Fitting a nanobody to a bacterial cupin

A surface rich in glycine and proline gives a binder few side chains to grip, so much of the recognition must come from close packing and hydrogen bonds to the backbone. The site considered here, on a bacterial cupin type-1 domain-containing protein, posed this problem. All structures and binding outcomes below were computed by a predictive model, and none was measured in an assay.

Target sequence: MQRIHIDDAEGTLFPAGRRTRVLVGKDSPLQAKGFVMGRVRIFPGGSIPPHEHFNEEIYHILSGSGEMEAGNETETVRAGDTVYLDPNIPHTLRNTGGSDMEILFVYSPAGVVEHWQEELEGKR

Starting nanobody: EVQLVESGGGLVQAGGSLRLSCVASGITLSDYFLAWYRQPPGNERDWVATIYLGSTYYADSVKGRFTVSRDNAKNTLYLQMNSLEPEDTATYYCWDYQYEIWGQGTLVTVSS

Modelled complex:
């Protein structure tokens, strides 16, 4: 059995005002063949900016509220909601609340999504 | 060494205005995500405003009264506070995402 506690995952701060922590995947002692799993803390006014990838994905909202856009659809999401994101659908999530928004994400297949590095380099 | 220094606080009567400044030393303030928070006496720190690129966002309690802005030439983040209310009494802090650091804050006291 391999284990990590989220307090031991430093994660990456992104320019759009969030911290992404991969718990299963790159830079974790936990590796899975089929998926990546992690947590995101989105600061008030922050976001996961518009992007797409071939991986199917879910976001599960642990706390806070925000605006979820996927394709041409926009919905308010709050704690307890789960959003399924089809492969290649453009999507973004913005924290519209006054406190940190916390989500859990899972995507498949495993691997590193290219938009993270693009954001760090200022290309997004 | 990296520091954020807030200033511009003080005692002001309700309906008054103040402009807070946050000056960075040892770093260049981010062109991306910057924020103001405040901590009322005896309470937790609350978000006030965010500036990200050209977009600004505000807590509902300050919307229409406060304006966040940035002057890159002076390496300074500003918070213009108008129509101040006693409920705005707090220590105000700036926050830069690059370093996850807080300054010592600047106290704003709004009297009725």
């Amino acid at each position: 059995m391999q284990r990590i506690h989220i307090d031991d995952a430093e994660g990456t701060l992104f320019p759009a005002g969030r911290r992404t922590r991969v718990l299963v995947g790159k830079d974790s002692p936990l590796q899975a063949k089929g998926f990546v799993m992690g947590r995101v803390r989105i600061f008030p006014g922050g976001s996961i900016p518009p992007h797409e990838h071939f991986n199917e994905e879910i976001y599960h909202i642990l706390s806070g509220s925000g605006e979820m856009e996927a394709g041409n659809e926009t919905e308010t999401v709050r704690a307890g909601d789960t959003v399924y994101l089809d492969p290649n659908i453009p999507h973004t999530l913005r924290n519209t609340g006054g406190s940190d928004m916390e989500i859990l994400f899972v995507y498949s297949p495993a691997g590193v999504v290219e938009h993270w590095q693009e954001e760090l380099e200022g290309k997004r | 060494e990296v520091q954020l220094v807030e200033s511009g606080g003080g005692l002001v009567q309700a309906g008054g205005s103040l402009r807070l400044s946050c000056v960075a030393s040892g770093i260049t303030l981010s062109d991306y995500f910057l924020a103001w928070y405040r901590q009322p006496p005896g309470n937790e720190r609350d978000w006030v405003a965010t500036i990200y690129l050209g977009s600004t966002y505000y807590a509902d309690s300050v919307k229409g009264r406060f304006t966040v802005s940035r002057d890159n030439a002076k390496n300074t983040l500003y918070l213009q506070m108008n129509s101040l209310e006693p409920e705005d009494t707090a220590t105000y802090y700036c926050w830069d995402y690059q370093y996850e650091i807080w300054g010592q804050g600047t106290l704003v006291t709004v009297s009725s």

Numbering runs sequentially along each chain rather than by an antibody scheme. Each variant was built on and compared with the reference, the best design up to that point, which was initially the starting nanobody.

The first mutation was Glu100 to Met in the binder's CDR3. The glutamate had packed against target Leu13 and formed a salt bridge with target Arg19. Carrying it, the complex was predicted to be far less stable than the reference. No reliable pose emerged. Methionine can pack but cannot pair with a charge, so losing the salt bridge was a plausible cause.

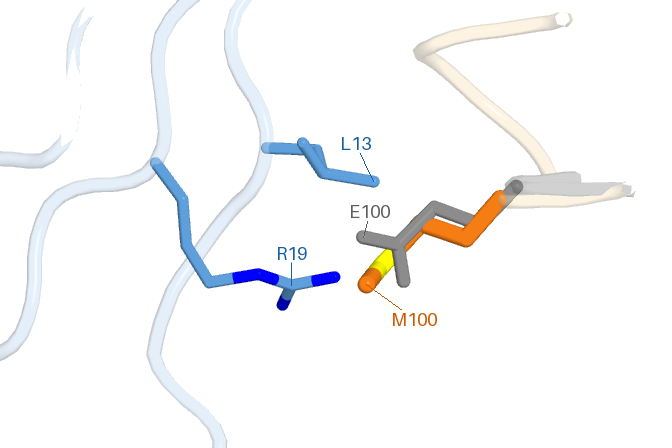
Glu100 to Met, laid onto the earlier design's pose near target Leu13 and Arg19, with the old side chain gray, the new one orange and target residues blue. These views use one predicted model apiece and draw its polar contacts as dashes; the text counts only contacts that most of the models share.

Binder Tyr97, also in CDR3, lay against target Leu13, Phe14 and Pro15. Grafting Tyr97 to Phe onto the reference greatly loosened its predicted grip, leaving no dependable pose. Only a hydroxyl had been removed, and the tyrosine's contacts did not explain so large an effect.

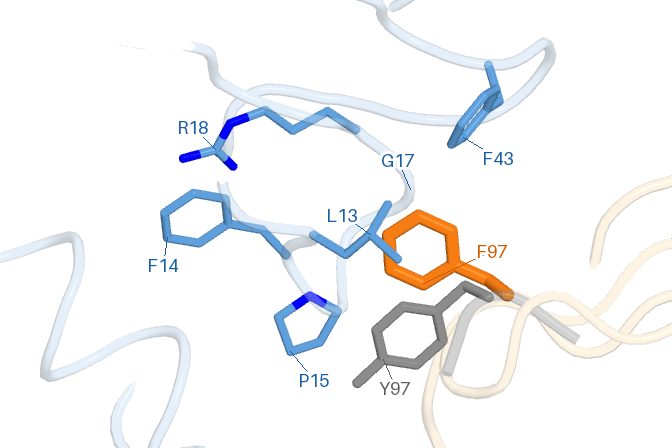
Tyr97 to Phe beside target Leu13, Phe14 and Pro15.

The next variant combined Tyr97 to Leu with Phe33 to Tyr in CDR1, where the phenylalanine had covered target Ala16, Gly17, Phe43, Gly45 and Gly46. The pair was a gain for predicted binding and became the reference. Tyr33 hydrogen-bonded to the backbone of target Pro44, and its own backbone bonded to that of Pro15. Leu97 packed against target Leu13, Gly17 and Phe43, while binder Tyr32 gained contact with Phe14. Both backbone bonding and a better nonpolar fit may have helped, but their shares could not be separated.

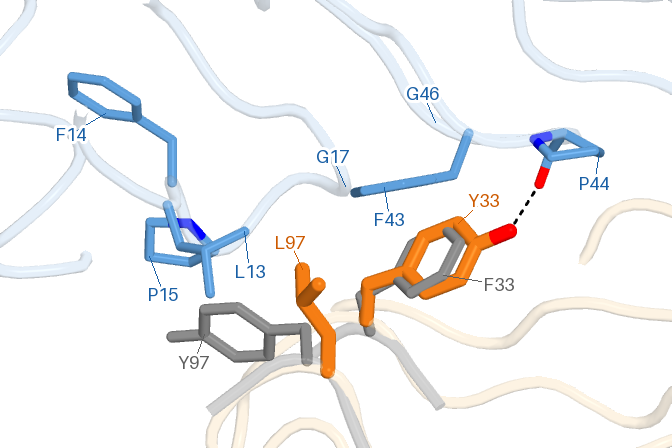
Phe33 to Tyr and Tyr97 to Leu among target Leu13, Pro15, Gly17, Phe43 and Pro44.

In CDR2, binder Tyr52 rested on target Pro15 and Ala16. The Tyr52 to Trp variant fell far short of the reference in modelled binding and had no trustworthy pose. The larger ring may have been hard to accommodate in this particular design.

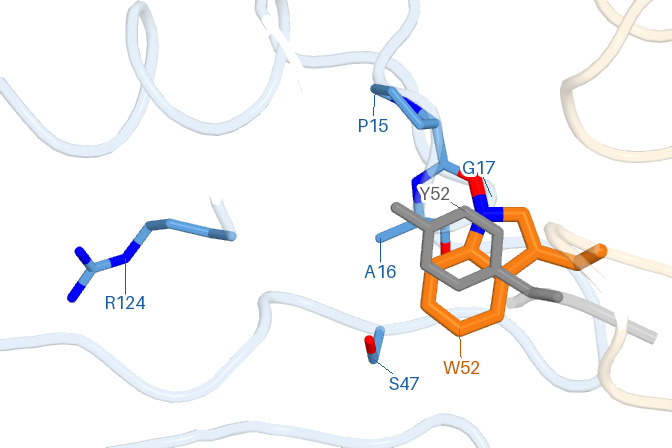
Tyr52 to Trp near target Pro15 and Ala16.

Leu97 to Met was then paired with Glu100 to Thr, changing the binder's contacts with target Leu13, Gly17 and Phe43 and its partner for Arg19. With both, the computed complex appeared much less stable than the reference, and its arrangement was uncertain. Threonine could not preserve the salt bridge, although the flexible methionine may also have contributed.

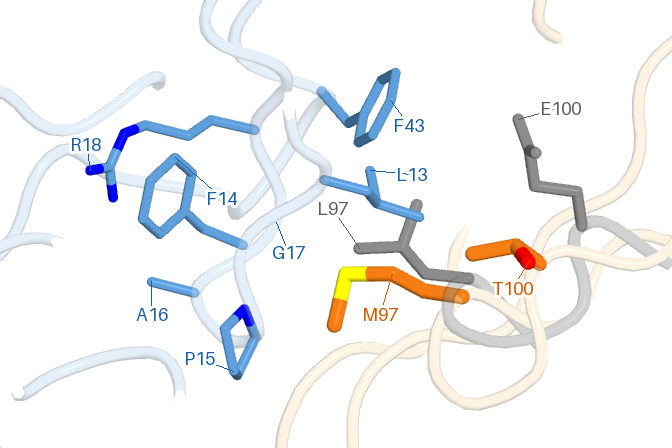
Leu97 to Met and Glu100 to Thr, with target Leu13, Gly17 and Phe43.

Tyr52 to Thr put a small polar side chain in place of the binder's ring over target Pro15 and Ala16. This loosened the predicted grip. Thr52 hydrogen-bonded to the Pro15 backbone, but the ring's packing vanished and binder Tyr33 lost touch with Ala16. One hydrogen bond apparently did not repay the lost surface.

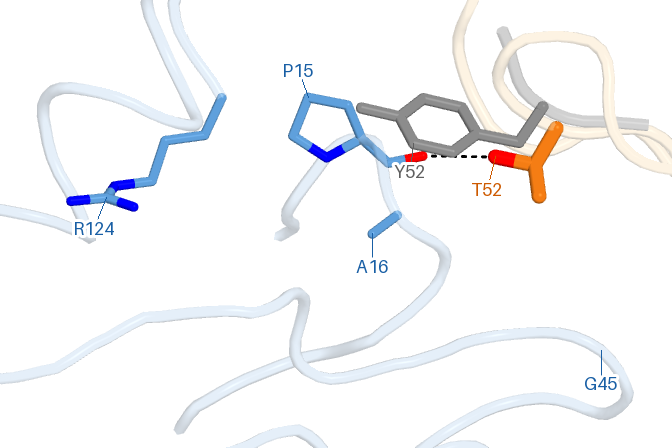
Tyr52 to Thr beside target Pro15 and Ala16.

Tyr32 to Arg, at a CDR1 position touching target Phe14 and Pro15, came with Glu100 to Asn opposite target Arg19. Together they were a large loss for predicted binding, with no convincing pose. Removing either the aromatic ring or the negative charge could have been responsible.

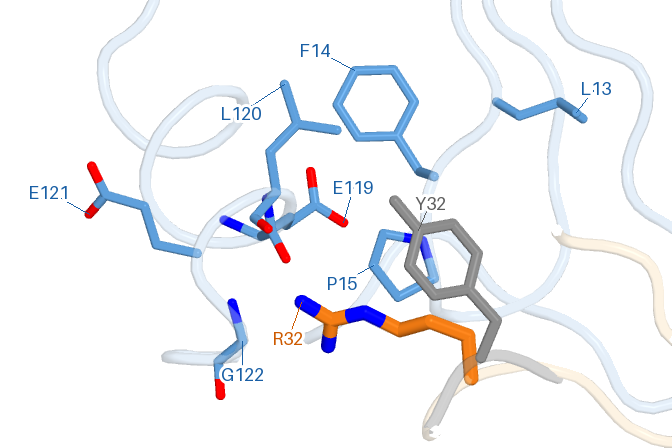
Tyr32 to Arg, laid onto the earlier design's pose near target Leu13, Phe14 and Pro15.

Tyr33 to Phe, at the binder residue bonded to target Pro44, was combined with Tyr57 to Arg in CDR2, where the tyrosine had packed against target Gly45 and Arg94. This variant underperformed the reference in computed binding. Phe33 kept the backbone bond to Pro15 but lost Pro44, and Arg57 brought a positive charge close to Arg94. The missing hydroxyl and charge repulsion were both plausible costs.

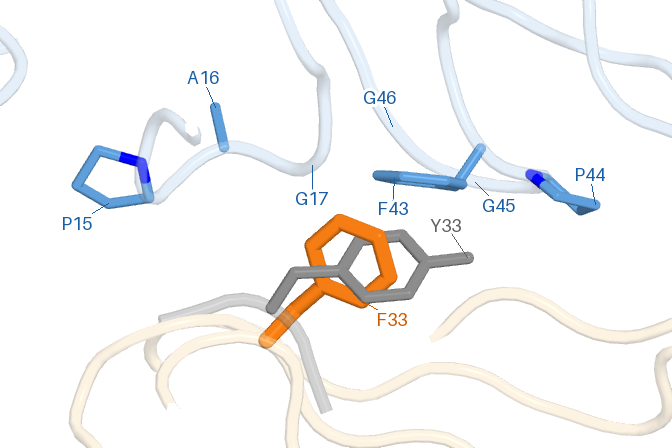
Tyr33 to Phe among target Pro15, Gly17, Phe43 and Pro44.

Tyr52 to Leu and Leu97 to Val altered the binder's packing on target Pro15 and Ala16 and on Leu13, Gly17 and Phe43, respectively. Carrying them, the complex was predicted to be far less stable and could not be placed with confidence. Shrinking two side chains at once may have left too little contact.

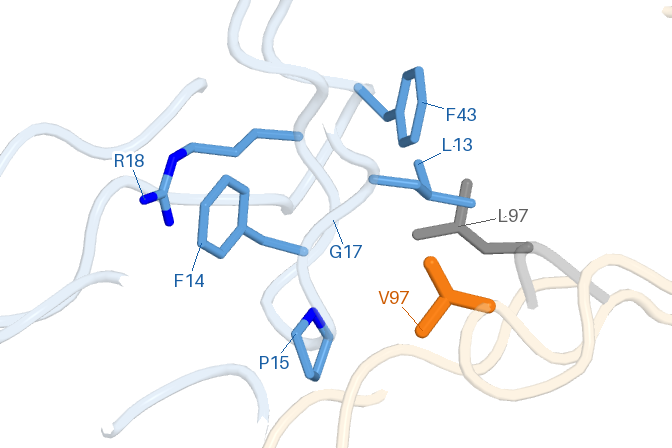
Leu97 to Val near target Leu13, Gly17 and Phe43.

Binder Thr50, in CDR2, hydrogen-bonded to the backbone of target Pro44. Grafting Thr50 to His onto the reference together with Tyr52 to Val, over Pro15 and Ala16, sharply loosened the predicted grip. No reliable pose remained. Histidine may have crowded the target's backbone, or valine may have covered too little of it.

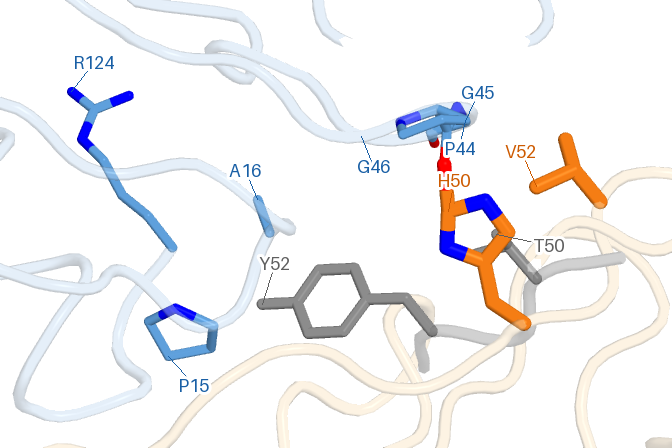
Thr50 to His and Tyr52 to Val near target Pro15, Ala16, Pro44 and Gly45.

Leu53 to Arg changed a CDR2 residue that had made no consistent contact with the target. It was a gain for predicted binding and was carried forward. Arg53 hydrogen-bonded to the backbone of target Gly122 and Arg124, at the end of the chain. Its length and several hydrogen-bond donors probably let it reach oxygens that leucine could not use.

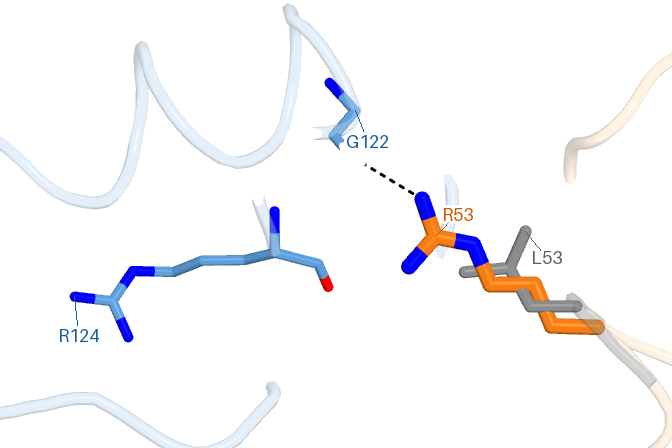
Leu53 to Arg with target Gly122 and Arg124.

On this background, Tyr52 to Trp, over target Pro15 and Ala16, was combined with Gln98 to Arg, at a CDR3 position without steady target contact. The variant outperformed the reference in modelled binding and replaced it. Trp52 kept both packing contacts and hydrogen-bonded to the Pro15 backbone. Binder Tyr32 gained contact with target Leu13, which Arg98 only grazed. Since tryptophan had fared poorly before, its effect seemed to depend on Arg53, Arg98 or both, and it could not be credited alone.

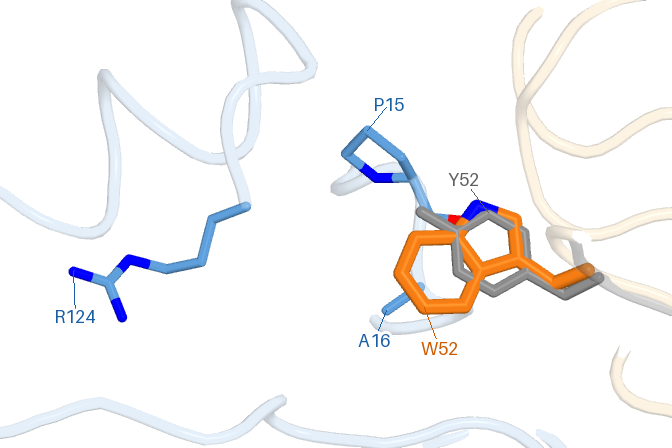
Tyr52 to Trp with target Pro15, Ala16 and Arg124.

Tyr33 to Ser and Arg98 to His came next. The binder's tyrosine had spanned target Ala16, Gly17, Phe43, Pro44 and Gly46, whereas the arginine merely brushed Leu13. With these mutations, the computed complex appeared less stable than the reference. Ser33 hydrogen-bonded to the backbone of Pro15 and Gly17 but gave up the ring's packing and the Pro44 bond. His98 remained peripheral, making position 33 the likelier cause.

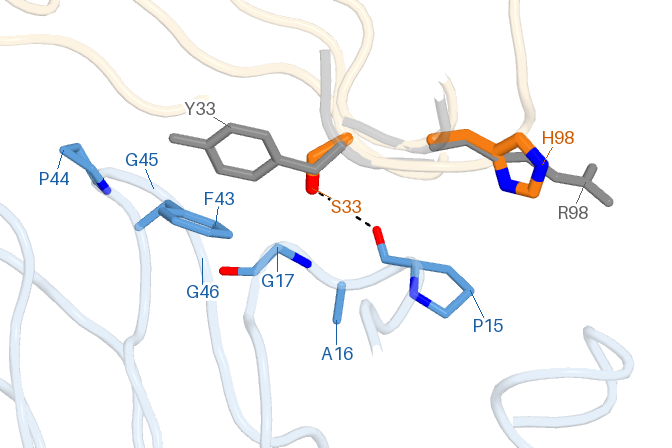
Tyr33 to Ser and Arg98 to His, with target Pro15, Gly17, Phe43 and Pro44.

Leu97 to Ile exchanged the binder residue against target Leu13, Gly17 and Phe43 for its isomer. The predicted grip loosened. Ile97 touched the same three residues, but binder Tyr32 lost Leu13, while Thr50 gained Gly45. Branching nearer the backbone may have disturbed the neighboring packing.

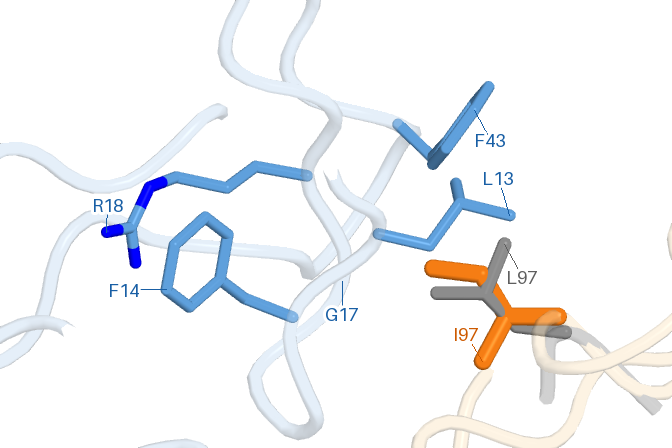
Leu97 to Ile among target Leu13, Gly17 and Phe43.

Arg53 to Pro, at the binder's link to target Gly122 and Arg124, was joined to Leu97 to Val, against Leu13, Gly17 and Phe43. The combination was a large loss for predicted binding. Pro53 made neither hydrogen bond, and Val97 no longer reached Gly17. Binder Trp52 left Pro15 and bonded to the Gly45 backbone, and Glu100 lost contact with Leu13, suggesting a disturbance beyond the mutated sites.

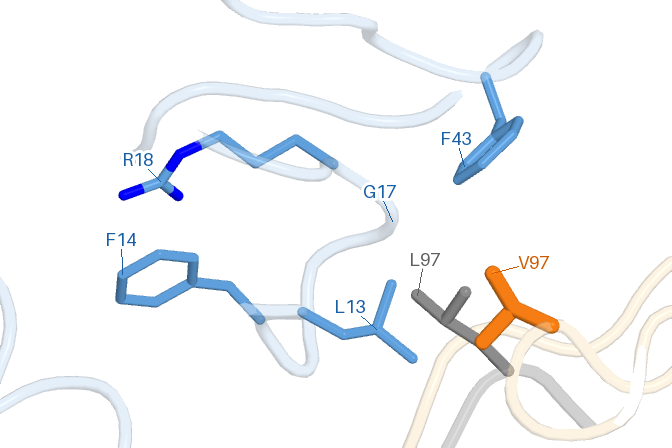
Leu97 to Val with target Leu13, Gly17 and Phe43.

Tyr32 to Lys and Tyr57 to Ala replaced two binder rings, one on target Leu13, Phe14 and Pro15 and the other on Gly45 and Arg94. This variant's modelled binding fell far below that of the reference. Lys32 scarcely reached Pro15, and Ala57 only skimmed Gly45, so lost packing was the likely reason.

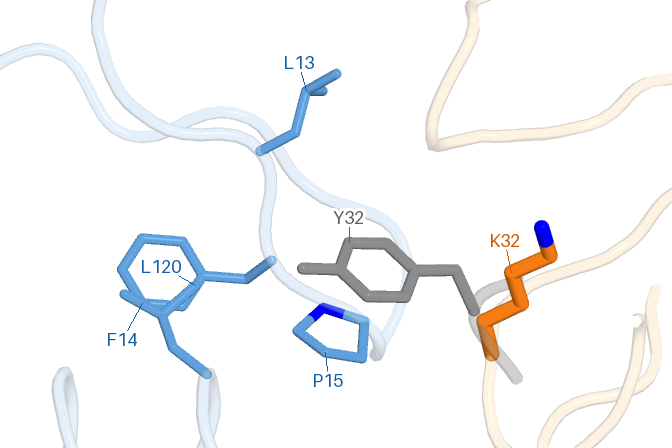
Tyr32 to Lys near target Leu13, Phe14 and Pro15.

Tyr32 to Lys was also made alone, again replacing the ring on target Leu13, Phe14 and Pro15. The complex was predicted to be far less stable than the reference. Lysine made only glancing contact with Pro15, and binder Leu97 lost Gly17. This mutation was thus sufficient for a large loss, probably because a thin, charged chain covers a nonpolar patch poorly.

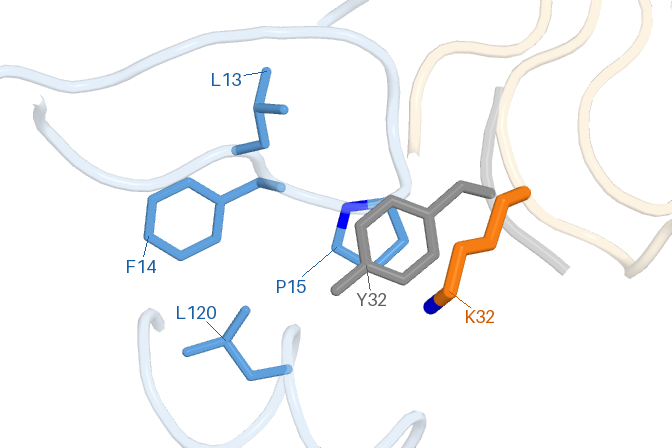
Tyr32 to Lys alone, with target Leu13, Phe14 and Pro15.

Tyr33 to Val, at the binder residue spanning target Ala16, Gly17, Phe43, Pro44 and Gly46, was paired with Tyr57 to Trp, over Gly45 and Arg94. Grafting both onto the reference left its predicted grip about the same, and they were not kept. Val33 retained the backbone bond to Pro15 and packed only against Ala16 and Gly17, while Trp57 kept both of the tyrosine's partners. The larger ring may have offset the lost contacts, or both mutations may have mattered little.

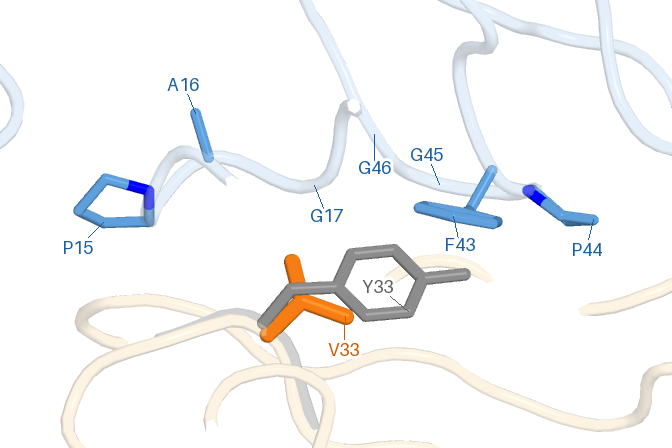
Tyr33 to Val among target Pro15, Ala16, Gly17 and Phe43.

The best design therefore carried Phe33 to Tyr, Tyr52 to Trp, Leu53 to Arg, Tyr97 to Leu and Gln98 to Arg. Its predicted binding was far better than that of the starting nanobody, and its interface was modelled with confidence.

Final nanobody: EVQLVESGGGLVQAGGSLRLSCVASGITLSDYYLAWYRQPPGNERDWVATIWRGSTYYADSVKGRFTVSRDNAKNTLYLQMNSLEPEDTATYYCWDLRYEIWGQGTLVTVSS

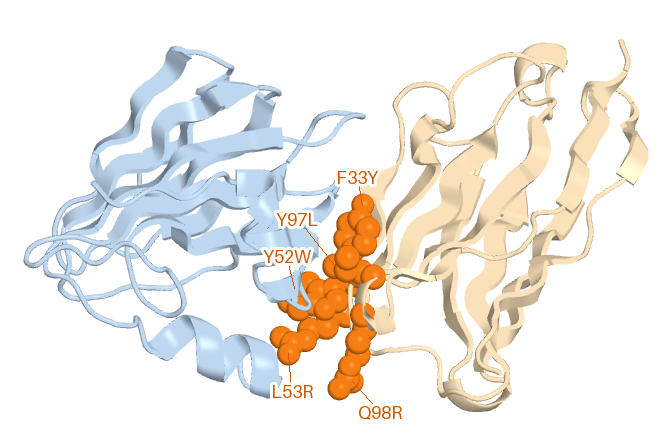
The final complex, with the target pale blue, the binder pale orange and side chains that differ from the start as orange spheres.

The predictions favored covering the target's Leu13 to Pro15 stretch and Phe43 with closely fitting side chains: tyrosine at binder position 32, leucine at 97 and a ring at 52, with tryptophan favored there only alongside Arg53 and Arg98. They also favored hydrogen bonds to exposed target backbone, from Tyr33 and Thr50 to Pro44, Trp52 to Pro15, and Arg53 to Gly122 and Arg124. Glu100 supplied the countercharge for target Arg19, and an aromatic residue at 57 suited the surface at Gly45 and Arg94. Position 33 had some latitude, accepting valine alongside Trp57. Binder Trp47 and Trp95 packed against the target but were never varied.

The predictions argued against neutralizing Glu100, putting a positive charge at 32, shrinking 52 or replacing Leu97 even with its isomer. Less certainly, because it was never tested alone, they also disfavored a positive charge facing target Arg94.